Student: What is the target?

Tutor: An Asp23/Gls24 family envelope stress response protein from Mycoplasmatota, possibly just one domain. The site spans a helix, neighbouring strands and loops.

Student: Here is the target sequence: MEHVSVNTKMNFSFNVELKVIREAILSIQKKINTIKFDKNFLLLLNSPKTNVSISMNYKIKNIKDFAFETKRLIFLIEQKVFSLINTKPININLVFEGIINENQ

And the starting nanobody: EVQLQESGGGLVQAGGSLRLSCAASGSISNVIANGWYRQAPGKQREVVAVITKNGNPYYVDSVKGRFTISRDNAKNTVYLQMNSLKPEDTAVYYCNVLRQRPNFEEEWGKGTLVTVSS

A model of the two together, with the target as the first chain:
Amino acid sequence: MEHVSVNTKMNFSFNVELKVIREAILSIQKKINTIKFDKNFLLLLNSPKTNVSISMNYKIKNIKDFAFETKRLIFLIEQKVFSLINTKPININLVFEGIINENQ
Amino acid sequence: EVQLQESGGGLVQAGGSLRLSCAASGSISNVIANGWYRQAPGKQREVVAVITKNGNPYYVDSVKGRFTISRDNAKNTVYLQMNSLKPEDTAVYYCNVLRQRPNFEEEWGKGTLVTVSS
Repeated sequence: MEHVSVNTKMNFSFNVELKVIREAILSIQKKINTIKFDKNFLLLLNSPKTNVSISMNYKIKNIKDFAFETKRLIFLIEQKVFSLINTKPININLVFEGIINENQ
Repeated sequence: EVQLQESGGGLVQAGGSLRLSCAASGSISNVIANGWYRQAPGKQREVVAVITKNGNPYYVDSVKGRFTISRDNAKNTVYLQMNSLKPEDTAVYYCNVLRQRPNFEEEWGKGTLVTVSS
């Protein structure tokens, strides 16, 4: 069972399972209809097991909002991860795949 | 720490062509995409074209078939080939780069004026 070890200043640590991190990121999709991201995104544990990297394919509703929606997705992922492990992900690698519903 | 400089703007007759260049200097990492935007007098800045780090281009409907975005990674330069220009294309054209980590950043050029006369 893969997990992130979160060290605290209070001389103890706790573990956060990768599946908990995955579900938190997936919850973003429930609130947003202008971005659609691949639910099978890559979530990778770093060697010391203290953080994660994310690789994610996504689509947006309208190309005119490209920069805004991309910034929003990054921010929301960072917020979800930070809330669980008290740090931002090491890396978020976004791959833009186009417009929602263009080939539904 | 990244500086973008556009060139290639100018005055052109309707139906003509221009090629814009956007040269980047400084350190570039974790690029999501490069883009061209334009701002006509009295209007909001709008996206024209986007090219992803993998080279896939996307365009707004008003320029599809007329404009082509491309990137030369060896020269750190992004291009916008503009064909069949119309007076409606008159604007200041800006390039940008969208990247993330260590910080989420949008970096913009200073702009180059394109004037299309009828």

Tutor: Numbering is sequential along each chain, not by an antibody scheme. Every structure and outcome here is a computed prediction, untested by experiment. Each design is compared with the reference, the best so far.

Student: Take V50A, Y58A and Y59G. In CDR2, V50 touches target I63 and F66, Y58 covers target I63, F96 and G98, and Y59 grazes I63. Keep or drop?

Tutor: Drop; predicted binding suffers badly. No reliable pose emerges. Shrinking all three probably uncovers a hydrophobic patch, though their effects can't be separated.

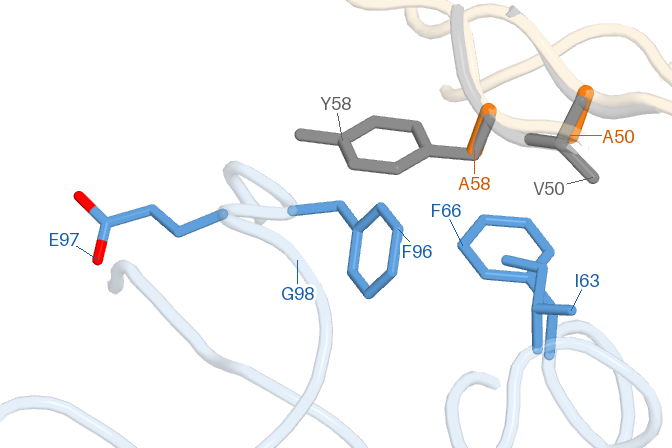
Binder swaps Y58A and V50A, overlaid on the earlier pose near target I63, F66 and F96, with old side chains gray, new ones orange and target residues blue. The close-ups each come from a single predicted structure, whose polar contacts are dashed; only those that persist from model to model count as bonds in the text.

Student: CDR3's R101 hydrogen-bonds to the target's I90 backbone and touches its N91. Is R101V an improvement?

Tutor: No; predicted binding is about level. Valine makes no lasting contact, and binder Q100 loses its bond to the target's I92 backbone, so these links seem dispensable here.

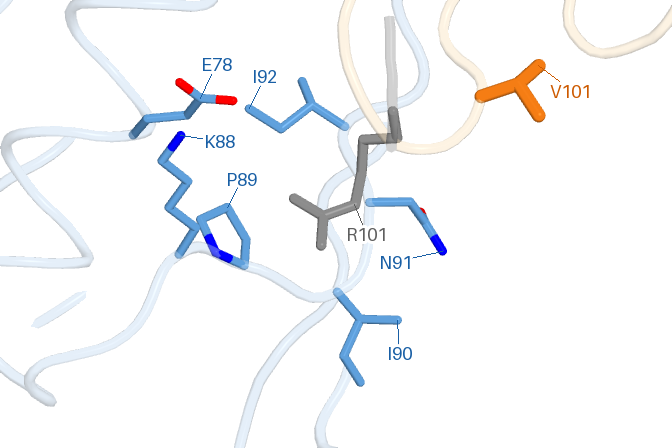
R101V near target I90 and N91.

Student: CDR1's N30 has no stable contact, while CDR2's T52 touches target F96 and K53 hydrogen-bonds to target N93. Could N30T, T52I and K53Y cost some grip?

Tutor: Yes, the predicted grip loosens sharply. The pose is uncertain, but larger hydrophobic groups might fit poorly against this strand.

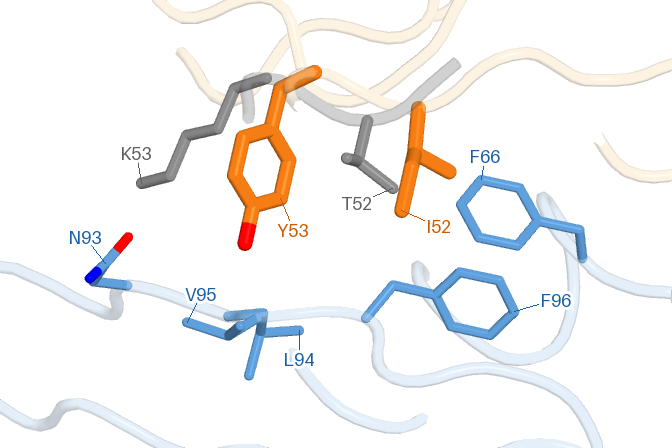
K53Y and T52I near target N93 and F96.

Student: Give me a call on T52R with L98F. T52 meets target F96, and CDR3's L98 rests against target T70 and K71.

Tutor: Cut; predicted binding worsens. With no dependable pose, crowding by either larger side chain is only a guess.

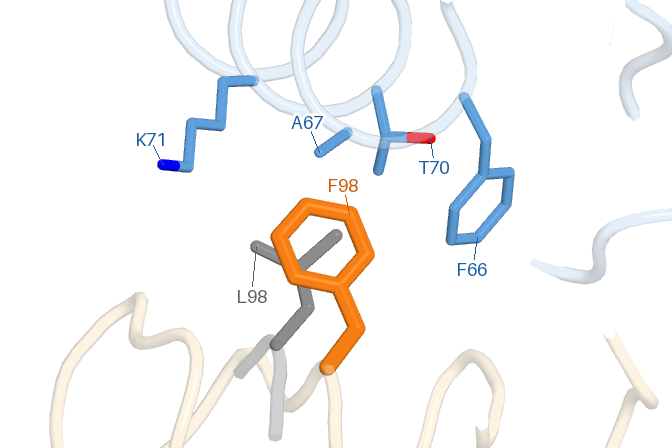
L98F near target T70 and K71.

Student: Would you keep N30T alone, where the asparagine has no stable contact?

Tutor: Either way; predicted binding hardly shifts. Threonine also stays clear of the target, although contacts elsewhere rearrange. That points to T52I, K53Y or the combination for the earlier loss.

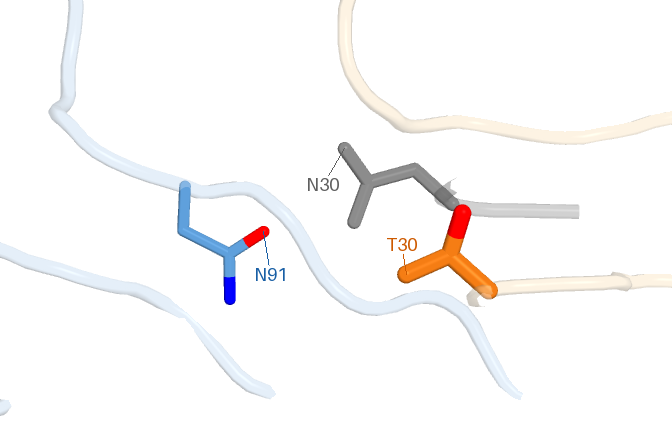
N30T near target N91.

Student: Do N30H, Y58W and R101T improve binding? N30 is free, Y58 covers target I63, F96 and G98, and R101 reaches target I90 and N91.

Tutor: No, a large predicted regression, without a trustworthy pose. Tryptophan may be too bulky, but nothing isolates it.

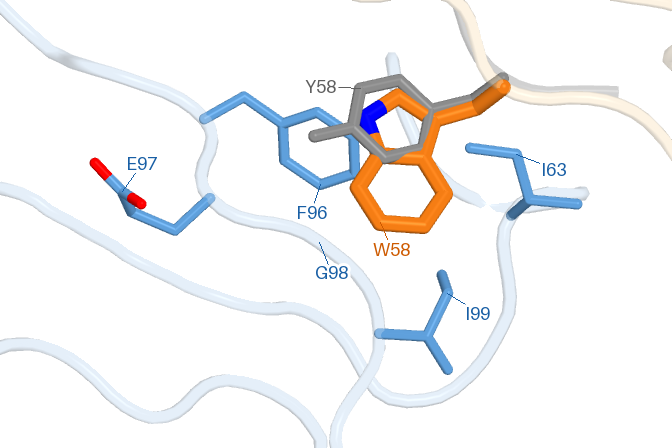
Y58W near target I63, F96 and G98.

Student: CDR3's Q100 hydrogen-bonds to the target's I92 backbone. Could Q100L weaken the grip?

Tutor: No, the predicted grip stays much as before. Leucine nestles against target I74 and I92, while binder R101 loses its contacts and L98 leaves target T70. Gains and losses may cancel.

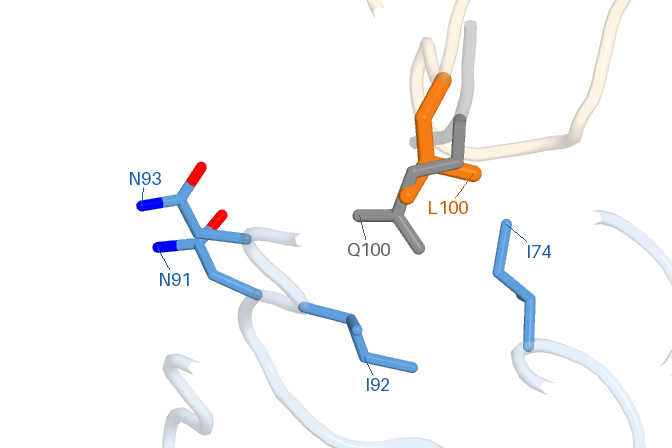
Q100L near target I74 and I92.

Student: CDR2's N56 has no lasting target contact. Your call on N56K?

Tutor: Keep; predicted binding improves, making this the reference. Lysine has no lasting contact either, so contacts don't explain the gain. Attraction to nearby target E102 is one possibility.

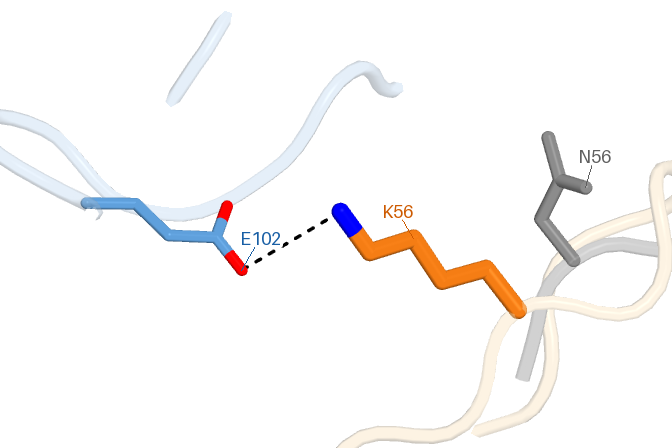
N56K near target E102.

Student: Y58 now touches target I63, F96, G98 and I99. Keep or drop Y58F?

Tutor: Either way; predicted binding barely moves, so tyrosine stays. Phenylalanine retains those contacts except I99, suggesting the ring matters more than the hydroxyl.

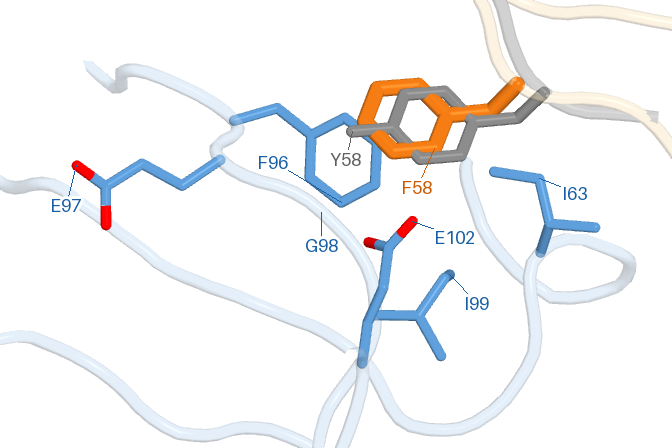
Y58F near target I63, F96, G98 and I99.

Student: T52 touches target F96, while R101 now bonds to the target's P89 backbone and touches its N91 and I92. Is T52K with R101I an improvement?

Tutor: No, a steep predicted regression, with no settled pose. As with arginine, a long charged residue at 52 may sit badly against target F96, but both came with another swap.

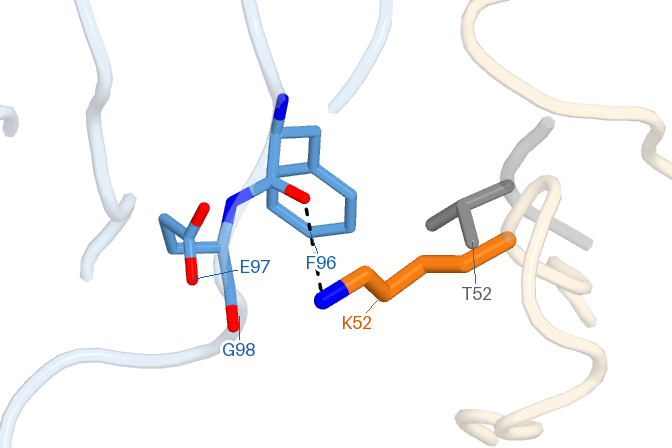
T52K near target F96.

Student: Could R101V alone cost this reference some grip, given arginine's contacts with target P89, N91 and I92?

Tutor: Yes, the predicted grip loosens. Valine again makes no lasting contact. The same swap was neutral before N56K, so arginine's value apparently depends on how the loop sits.

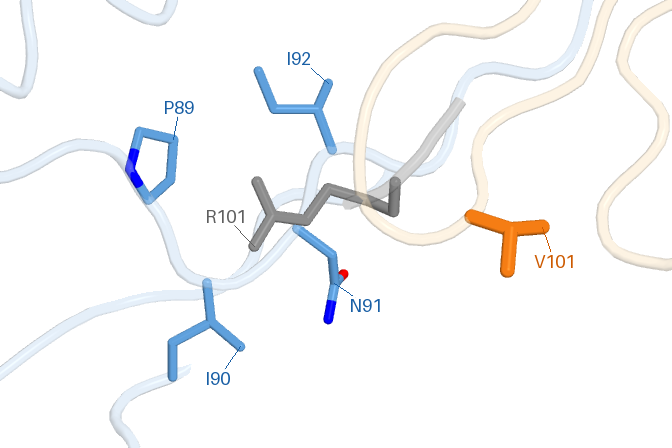
R101V near target P89, N91 and I92.

Student: Your call on Q100Y with P102G in CDR3? Q100 now touches target I92 and hydrogen-bonds to target N93 and the L94 backbone; P102 has no stable contact.

Tutor: Keep; predicted binding improves greatly, giving a new reference. Tyrosine lies against target I74, E78, N91 and I92 and hydrogen-bonds to E78. Glycine grazes the target, and binder N103 gains a bond to target K88. The ring plausibly bridges helix and strand while glycine relaxes the loop, but the credit belongs to the pair.

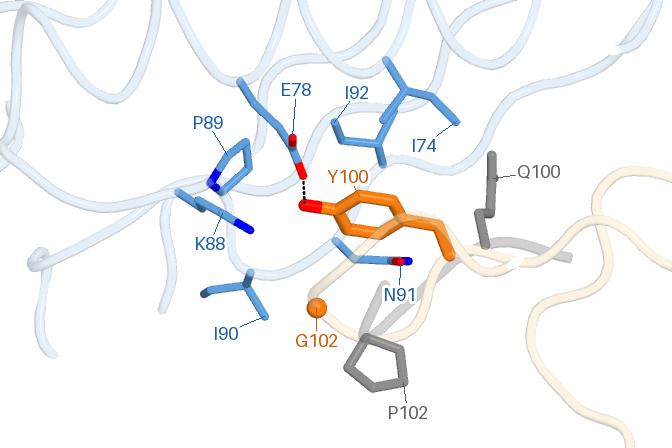
Q100Y and P102G near target I74, E78, K88 and I92.

Student: Y58 covers target I63, F96 and G98 and now bonds to the target's E97 backbone. Keep or drop Y58M?

Tutor: Drop; predicted binding suffers. Methionine touches target I63, F96, G98 and I99 but loses the bond. Since phenylalanine was tolerated earlier, the missing flat, rigid ring is the likelier cause.

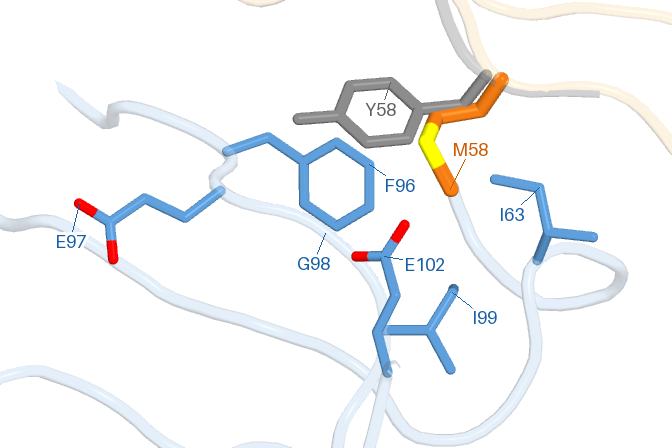
Y58M near target I63, F96 and E97.

Student: Do N30G, Y58F and N103R improve things? N30 grazes target N91, Y58 has those same contacts, and CDR3's N103 hydrogen-bonds to target K88.

Tutor: Yes, a predicted improvement, and this becomes the reference. Glycine stays clear, phenylalanine rests against target I63, F96, E97 and G98, and arginine only brushes target E78 and K88. Hydrogen bonds are lost, so the contacts don't explain the gain, and no single swap can claim it.

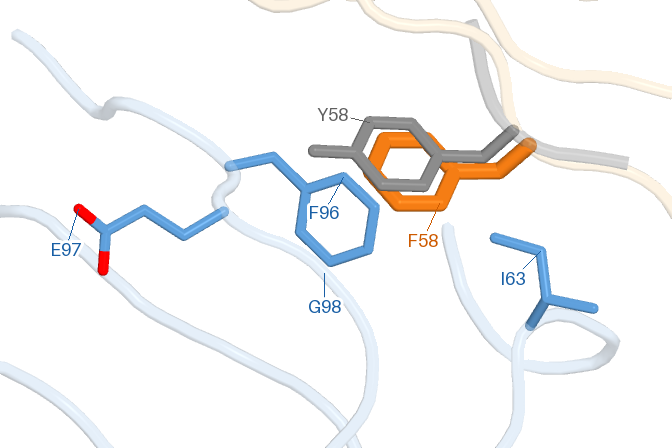
Y58F near target I63, F96, E97 and G98.

Student: CDR3's F104 lies against target K71 and I74. Could F104Q cost some grip?

Tutor: No, the predicted grip is about the same, so phenylalanine stays. Glutamine touches both residues while other contacts reshuffle, suggesting this spot needs no aromatic ring.

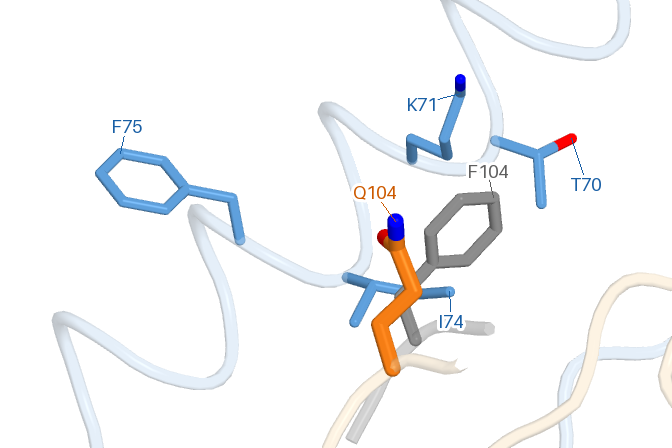
F104Q near target K71 and I74.

Student: Your call on T52V with Y59L? T52 touches target F96, and Y59 skims target I63.

Tutor: Indifferent; predicted binding is flat, and the reference stands. Valine keeps the F96 contact, probably because it matches threonine's size and shape. Leucine makes no lasting contact, and binder K53 loses its bond to target N93.

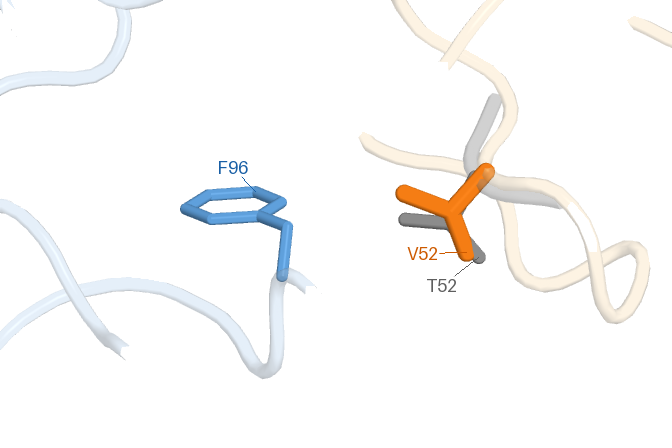
T52V near target F96.

Student: F58 covers target I63, F96, E97 and G98. Y100 touches target I74, N91 and I92 and bonds to target E78. Keep or drop F58H with Y100L?

Tutor: Drop; predicted binding suffers heavily. Histidine retains only target F96, and leucine only target I74 and I92. The smaller, polar ring probably covers its patch poorly, and leucine cannot hydrogen-bond to E78. Either or both could be responsible.

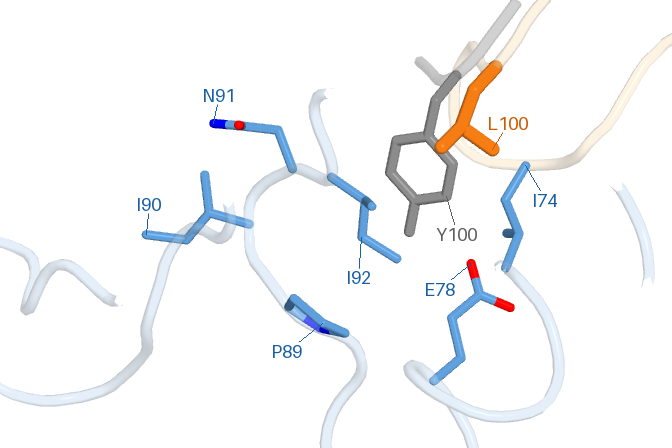
Y100L near target I74, E78 and I92.

Student: Which design is best overall?

Tutor: The one carrying N30G, N56K, Y58F, Q100Y, P102G and N103R. It has a confidently modelled interface and is predicted to bind far better than the start.

Its sequence is: EVQLQESGGGLVQAGGSLRLSCAASGSISGVIANGWYRQAPGKQREVVAVITKNGKPFYVDSVKGRFTISRDNAKNTVYLQMNSLKPEDTAVYYCNVLRYRGRFEEEWGKGTLVTVSS

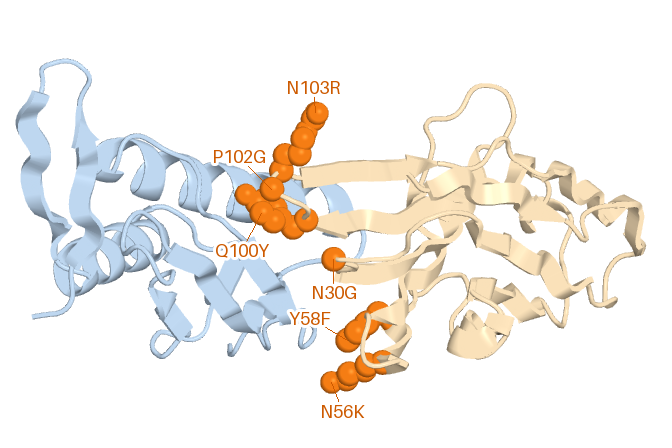
The final complex, with the target pale blue, the binder pale orange and side chains changed from the start as orange spheres.

Student: So what does this target want from a binder?

Tutor: The predictions favor aromatic rings at two binder positions: phenylalanine or tyrosine at 58, over target I63 and F96, and tyrosine at 100, spanning target I74 and I92 and bonding to E78, with glycine at 102. They also favor lysine at 56, which in the final model bonds to the target's E97 backbone.

Binder I32, A33, V50 and L98 supply hydrophobic cover for the helix around target F66 and T70. Position 52 suits compact threonine or valine, while 104 accepts phenylalanine or glutamine. Arginine at 101 is worth retaining, though its value varies with context.

The predictions disfavor methionine at 58. More tentatively, because these swaps came in groups, avoid alanine, histidine or tryptophan there, larger residues at 52, and trading Y100 for leucine.